Student: The target is a THUMP domain-containing protein from a Candidatus Bathyarchaeota archaeon: MDYNILATTEKITMSAASSQLWMNLRAIGDPEPKVSRSRIKGIVMAETTLNPIEAIIKLREHMESDVDRYERLFRIFPIVARVPTEVEDIVEEVKRQAGVIEEGQKFRITLEKRETEFRSLEIIDPVAAIVDREVDLNNPDWVILIEVMGKMTGISVMPPEGMLNVQKERYALSTKAK

The starting design is a 63-residue minibinder: MTPEEKEILEKLFKKVEENPGKLTREQVKAIKKFAEETFSDDNDEIYILLLQLLVAEYRKKKK

Folding the sequences together gives this model.
């Protein structure tokens, strides 16, 4: 599948999570989303015709009006491009996308690895080298998301709002943060 | 943590200790001790946050 959305769930609820993601993508305006369980337990894949970052923003708005439809979904995030899981390919794609990071802006890397022998430092070091911007873990302008999925790695340089953290954001809604 | 990764991390800590940037001397010592004693999981979210802070400090050059 040529996915551009990933979602996390509990390993035993992947079918229910897939159904929820499919229905939610339809609810925000994708008439024919493709959704399937990945080979990696706890990961659901989707292909949407919407811009994937814009889709996350719309999913957030939809969740705020109907939180129960997201019960099985933990994190939902965009995959702008996929490359072979090789340091050189990851670095080249990050460099291509990092053009959106203006001088004076700050970034943070999120990295998750599944089914690979690469160590986190082997990826983080060269990625940080080519971005050449200031790191800010608490208040970045951009997140560089790197999702290693065995032989293929998903990469998204996105605003922090590109990560929909369902449980954290549901909790914030329920407390009616002042 | 592999011997290669540990060696690289030790170089990063040494560079940060010599030129701490935005970190205090005590913060550097605490981060080093925490990393050496705590992380066995290369995928740990906090470890990954630590690694990128250390890489950023290592790449700064002393003026």
């Amino acid at each position: 599948m040529d996915y551009n959305i990933l979602a996390t769930t509990e390993k035993i609820t992947m079918s229910a999570a897939s159904s929820q993601l499919w229905m939610n993508l339809r609810a925000i305006g994708d008439p024919e989303p493709k959704v399937s369980r990945s080979r990696i337990k706890g990961i659901v894949m989707a292909e949407t015709t919407l811009n994937p970052i814009e889709a996350i923003i719309k999913l957030r708005e939809h969740m705020e009006s109907d939180v129960d439809r997201y019960e099985r979904l933990f994190r939902i995030f965009p995959i702008v491009a996929r490359v072979p899981t090789e340091v050189e390919d990851i670095v080249e794609e990050v460099k291509r996308q990092a053009g959106v990071i203006e001088e004076g802006q700050k970034f943070r890397i999120t990295l998750e690895k599944r089914e690979t022998e690469f160590r986190s430092l082997e990826i983080i070091d060269p990625v940080a080298a080519i971005v050449d911007r200031e790191v800010d873990l608490n208040n970045p302008d951009w997140v560089i998301l790197i999702e290693v999925m065995g032989k293929m790695t998903g990469i998204s340089v996105m605003p922090p709002e590109g990560m929909l953290n369902v449980q954290k954001e549901r909790y914030a809604l329920s407390t009616k943060a002042k | 943590m592999t011997p290669e990764e540990k060696e690289i991390l030790e170089k990063l800590f040494k560079k940060v200790e010599e030129n701490p940037g935005k970190l205090t001397r005590e913060q550097v010592k605490a981060i080093k001790k925490f990393a050496e004693e705590t992380f066995s999981d290369d995928n740990d979210e906090i470890y990954i946050l630590l690694l990128q802070l250390l890489v950023a400090e290592y790449r700064k050059k002393k003026k």

Where do they meet?

Tutor: Binder helix 3 lies across target Ile109, Leu111, Leu121, Ile124, Val135 and Leu137, a hydrophobic patch bordered by Arg108 and Asp125. The preceding binder loop meets target Lys113, Arg119 and Ser120. All structures and binding changes here are computed, not measured.

Student: The first step is D42E/Q52M/R59Y. Binder Asp42 engages target Lys113, Arg119 and Ser120, Gln52 hydrogen-bonds to target Ile109, and Arg59 pairs with target Asp125. What is predicted for binding?

Tutor: Decline. The variant has no reliable pose. Methionine cannot reproduce glutamine's hydrogen bonding, nor tyrosine a salt bridge, but no single substitution can be blamed.

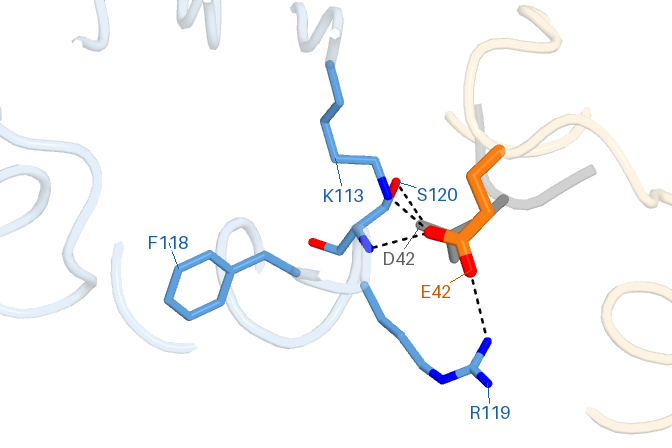
D42E is shown with the old side chain gray, the new one orange, and target Lys113, Arg119 and Ser120 blue. The close-ups each come from a single predicted structure, whose polar contacts are dashed; a bond that most other predictions lack is treated as absent in the text.

Student: In Q52R/L53K/V55I, the original Gln52 and Leu53 rest against target Leu137, and Val55 against target Asp125. I can only afford improvements. Does it qualify?

Tutor: It doesn't; predicted binding falls sharply. Its placement is uncertain, but two added positive charges may suit the hydrophobic patch poorly.

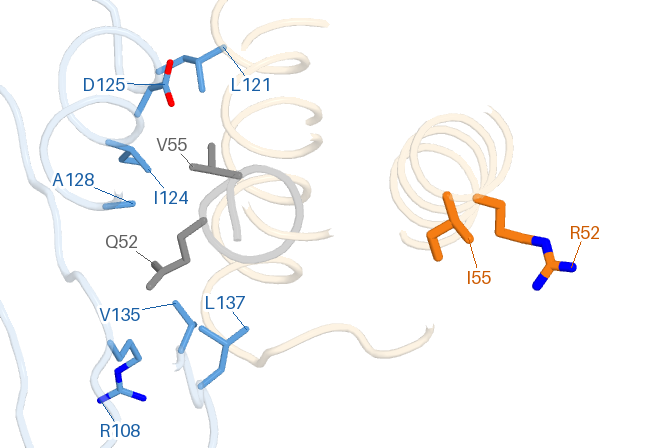
Q52R and V55I are overlaid on the earlier pose, near target Arg108, Asp125 and Leu137.

Student: If Q52R alone replaced the glutamine that bonds to the target's Ile109 backbone, would binding stay the same?

Tutor: No, it is predicted to drop steeply, with no dependable pose. Arginine is probably too long for the spot, and brings positive charge near target Arg108.

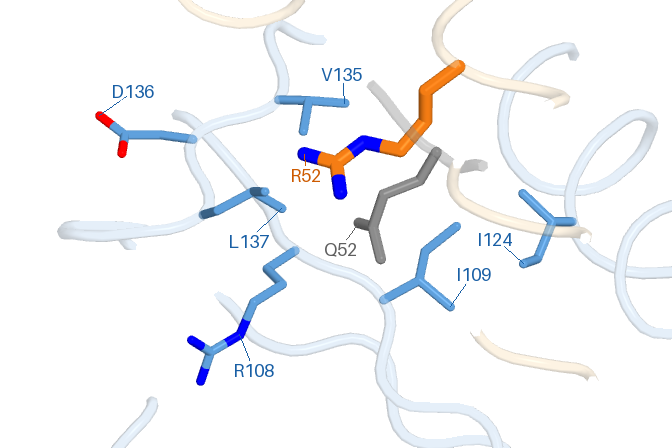
Q52R is overlaid on the earlier pose, beside target Arg108, Ile109 and Leu137.

Student: Take E5W/K22R/I48L. Binder Glu5 pairs with target Arg119, Lys22 with target Glu134, and Ile48 touches target Leu111 and Ile124. What is the short verdict?

Tutor: A large predicted decline. No clear pose emerges. Losing the Glu5 salt bridge or reshaping position 48 could contribute, but the effects cannot be separated.

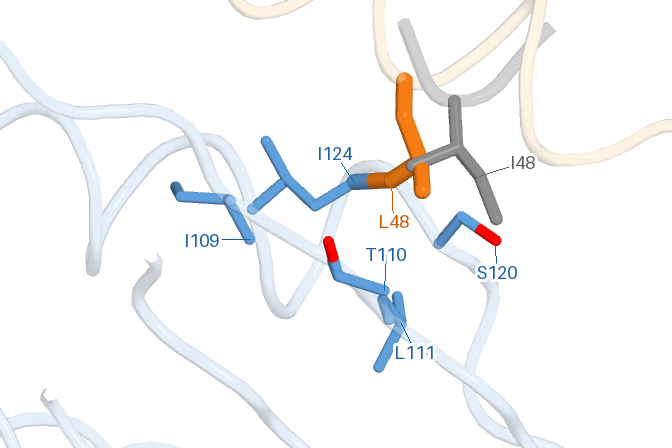
I48L is shown with target Leu111, Ser120 and Ile124.

Student: E45W replaces a helix 3 glutamate that only grazes target Arg75. Is it worth my budget?

Tutor: It isn't; modelled binding is far weaker, and the pose is unresolved. So faint a contact hardly explains that, though the ring's bulk or the lost negative charge might.

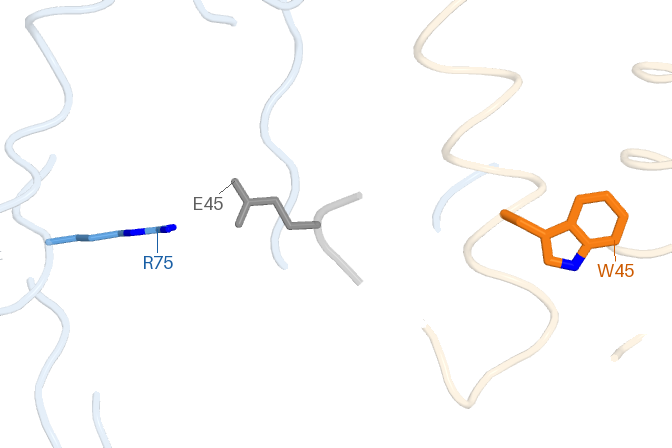
E45W is overlaid on the earlier pose, near target Arg75.

Student: With Q52L alone, at the glutamine nestled against target Ile109 and Leu137, would binding hold steady?

Tutor: No, a large decrease is expected, without a trustworthy pose. Both leucine and arginine fail here, suggesting that the site needs glutamine's neutral amide to satisfy the target backbone.

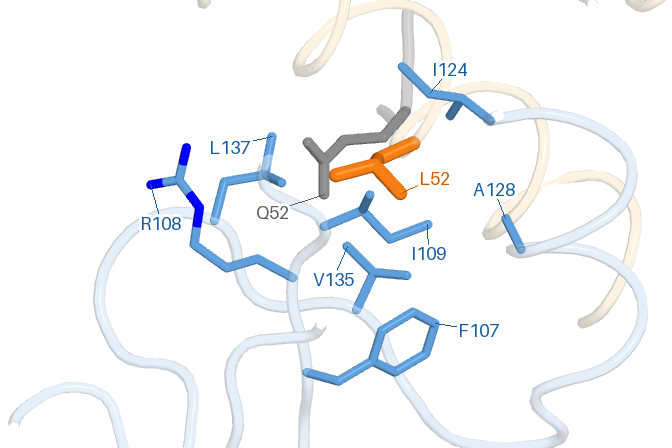
Q52L is shown among target Ile109, Ile124, Val135 and Leu137.

Student: Now F13W/I48V/L49D. Binder Phe13 has no consistent contact, Ile48 meets target Leu111 and Ile124, and Leu49 lies against target Arg108 and Leu137. One word?

Tutor: Improvement, as predicted, so this becomes the incumbent. Asp49 forms a salt bridge with target Arg108 while still touching Leu137. Val48 makes only light contact, and Trp13 nothing steady. The new charge pair is a plausible cause, though it is not isolated.

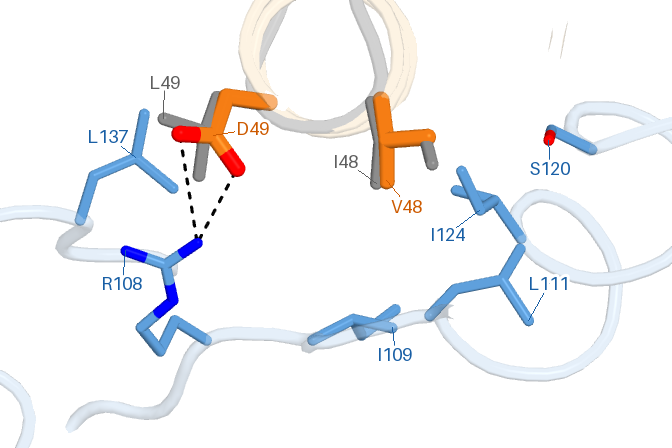
I48V and L49D are shown with target Arg108, Leu111, Ile124 and Leu137.

Student: D42W/N43D alters the loop, where Asp42 holds target Lys113, Arg119 and Ser120, and Asn43 hydrogen-bonds to that same lysine. Does it qualify as an improvement?

Tutor: It doesn't; computed binding plunges, and the binder cannot be placed reliably. Tryptophan may crowd this polar loop, while aspartate lacks asparagine's hydrogen-bond donor.

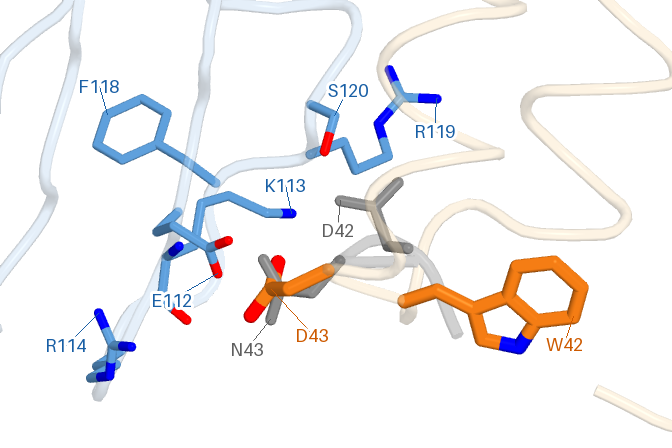
D42W and N43D are shown with target Lys113, Arg119 and Ser120.

Student: Would V48F/D49E/R59Y leave binding unchanged? In the incumbent, Val48 brushes target Leu111, Ser120 and Ile124, Asp49 pairs with target Arg108, and Arg59 touches target Ala129.

Tutor: No, the prediction is a decrease. With the pose in doubt, crowding by the rings or poorer geometry from the longer acid are only guesses.

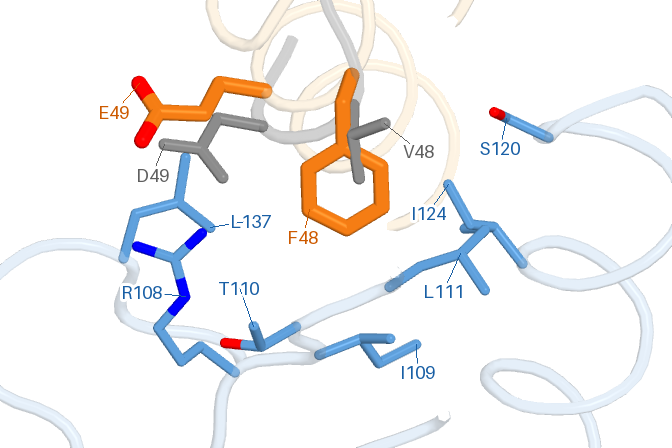
V48F and D49E are shown with target Arg108, Leu111 and Ile124.

Student: I8K changes a helix 1 isoleucine resting on target Leu121. What is the consequence, briefly?

Tutor: Essentially none is predicted, and the incumbent stays. Lys8 finds no lasting partner, so the isoleucine's contact seems dispensable.

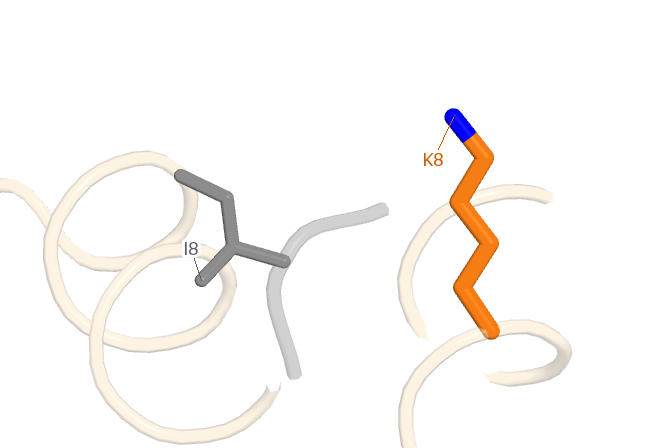
I8K is shown with the old binder laid onto the new pose and no target residue close enough to draw.

Student: P20R replaces a loop proline with no regular target contact. Should I spend on it?

Tutor: Yes; predicted binding rises greatly, making this the incumbent. Arg20 only skims target Val135, but elsewhere binder Lys32 gains contacts with target Leu121 and Asp125, and Glu36 a salt bridge with target Arg119. Binder Asp42 loses a hydrogen bond to target Ser120, and Arg59 leaves target Ala129. Arginine's own contact explains little; removing a rigid proline may let the binder settle differently.

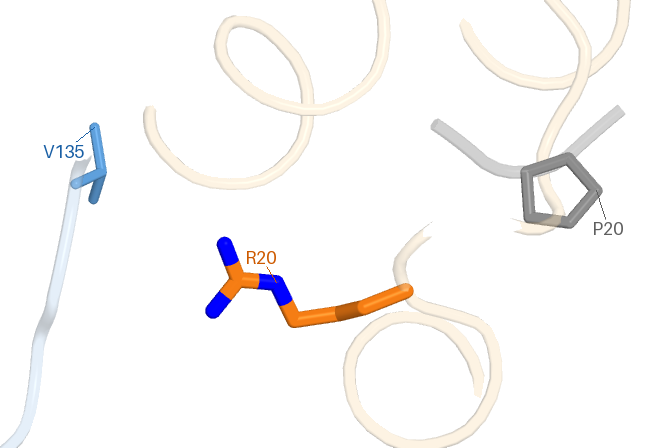
P20R is shown near target Val135, with the old binder laid onto the new pose.

Student: Consider F39Y/A56L/R59L. The Phe39 backbone bonds to target Arg119, Ala56 touches target Val135, and Arg59 now bonds to the target backbone at Ala128, Val131 and Arg133. Would binding be the same?

Tutor: No, it is expected to decrease. Tyr39 and Leu56 keep the old contacts, Leu59 merely rests on target Ala129, and binder Glu45 loses a salt bridge with target Arg75. Losing arginine's hydrogen bonds may be part of the cost.

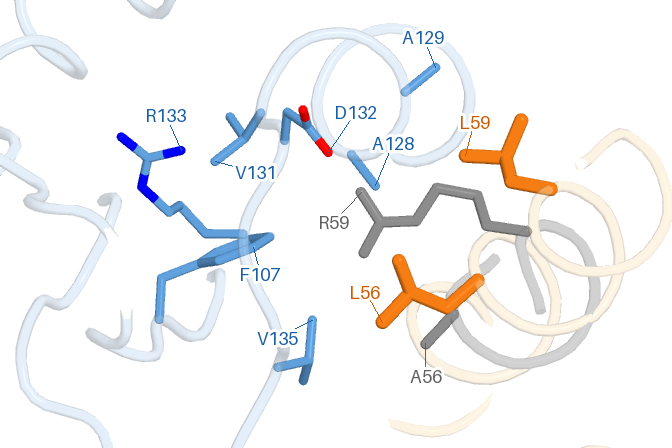
R59L and A56L are shown with target Ala128, Ala129, Arg133 and Val135.

Student: D42E/N43Q/V55L changes the loop pair at target Lys113, Arg119 and Ser120, plus a valine touching target Asp125 and Ala128. Your brief verdict?

Tutor: A steep predicted decline. Glu42 disengages, Gln43 bonds to target Leu111, Glu112 and Lys113, and Leu55 meets target Ala128 and Val135. Binder Glu36, Phe39 and Ser40 all release target Arg119. The loop apparently shifts, and its new bonds do not seem to repay the losses.

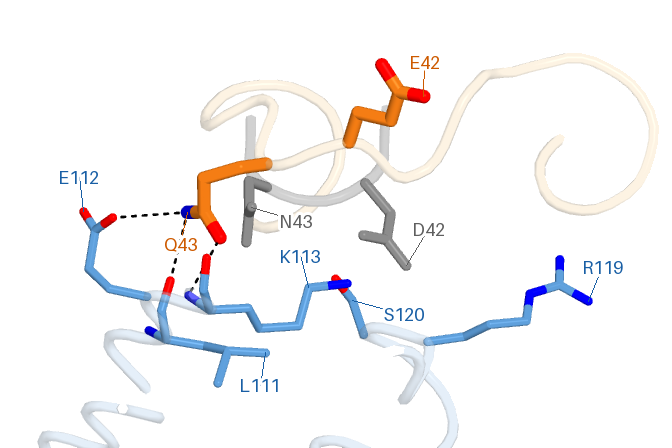
D42E and N43Q are shown with target Glu112, Lys113 and Arg119.

Student: In W13F/K32L, the outgoing Trp13 grazes target Leu137, while Lys32, on helix 2, touches target Leu121 and pairs with Asp125. Does it make my budget?

Tutor: It does; modelled binding climbs substantially, giving a new incumbent. The restored Phe13 sits against target Leu137, and Leu32 lightly touches target Leu121. Binder Asp42 regains its bond to target Ser120, while Glu36 and Phe39 let go of target Arg119. The smaller ring may fit better, but either substitution could be responsible.

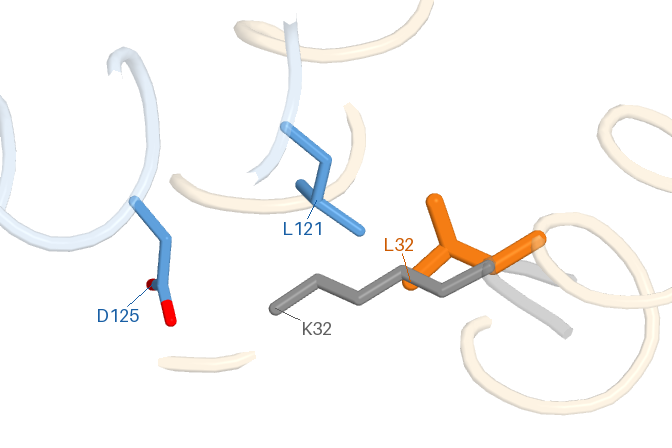
K32L is shown with target Leu121 and Asp125.

Student: Would binding stay level with D42E/E45R/L51K? Binder Asp42 grips target Lys113, Arg119 and Ser120, Glu45 just reaches target Arg75, and Leu51 covers target Ser120, Leu121 and Ile124.

Tutor: No, it is computed to fall. Glu42 stays in contact but lacks aspartate's salt bridges. Arg45 pairs with target Glu112 and Lys51 with target Asp125, which binder Val55 no longer touches. Those pairs may not make up for the lost hydrophobic packing.

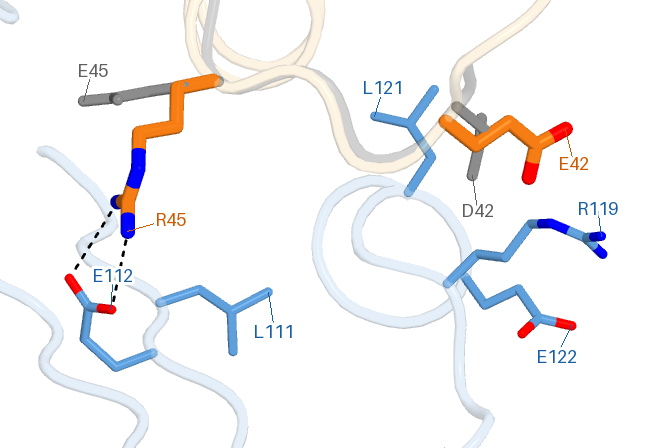
D42E and E45R are shown near target Glu112, Arg119 and Leu121, with the old binder laid onto the new pose.

Student: E17Q/D42E changes that same aspartate and a helix 1 glutamate that skims target Asn138. The effect?

Tutor: None to speak of in the prediction, so the incumbent stands. Gln17 still skims target Asn138, Glu42 has no stable contact, and Asn43 loses a bond to target Lys113. However, binder Glu36 and Asp41 form salt bridges with target Arg119 and Lys113, respectively. Nearby acids can apparently stand in for Asp42.

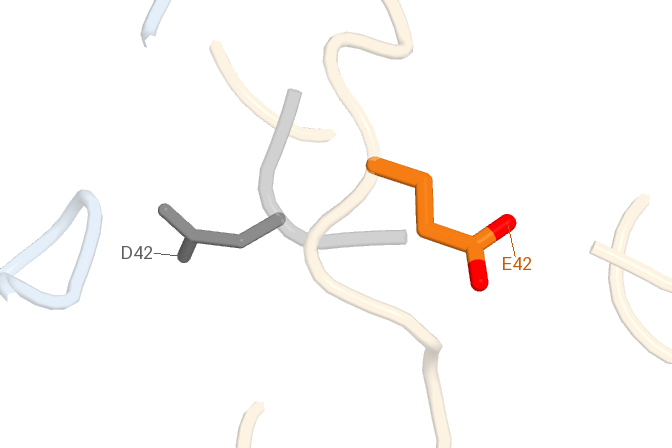
D42E is shown with the old binder laid onto the new pose and no target residue near enough to draw.

Student: Which design is best overall?

Tutor: The one from step 14, carrying P20R/K32L/I48V/L49D relative to the start: MTPEEKEILEKLFKKVEENRGKLTREQVKAILKFAEETFSDDNDEIYVDLLQLLVAEYRKKKK

It is predicted to bind far better than the starting design, with a confidently modelled interface.

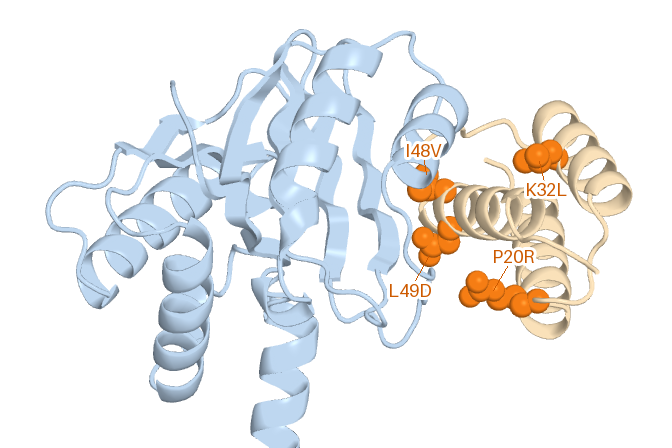
The final complex shows the target pale blue, the binder pale orange, and side chains that differ from the start as orange spheres.

Student: What does this target want from a binder?

Tutor: The predictions favor a helix with Gln52 bonding to the target's Ile109 backbone, surrounded by nonpolar Leu51, Leu53, Val55 and Ala56, with Phe13 helping to cover target Leu137. At the edges, they favor Asp49 facing target Arg108, arginine at binder position 59, and the short, polar Asp42 and Asn43 at target Lys113, Arg119 and Ser120, although other acids can compensate there. Arginine in place of binder Pro20 is the only gain traced to one substitution; Val48, Asp49 and Leu32 each arrive with other changes.

They disfavor arginine or leucine at binder position 52 and tryptophan at 45. Less certainly, because the substitutions come in groups, they argue against lysine at 51 or 53, replacing Arg59, and changing both 42 and 43 at once.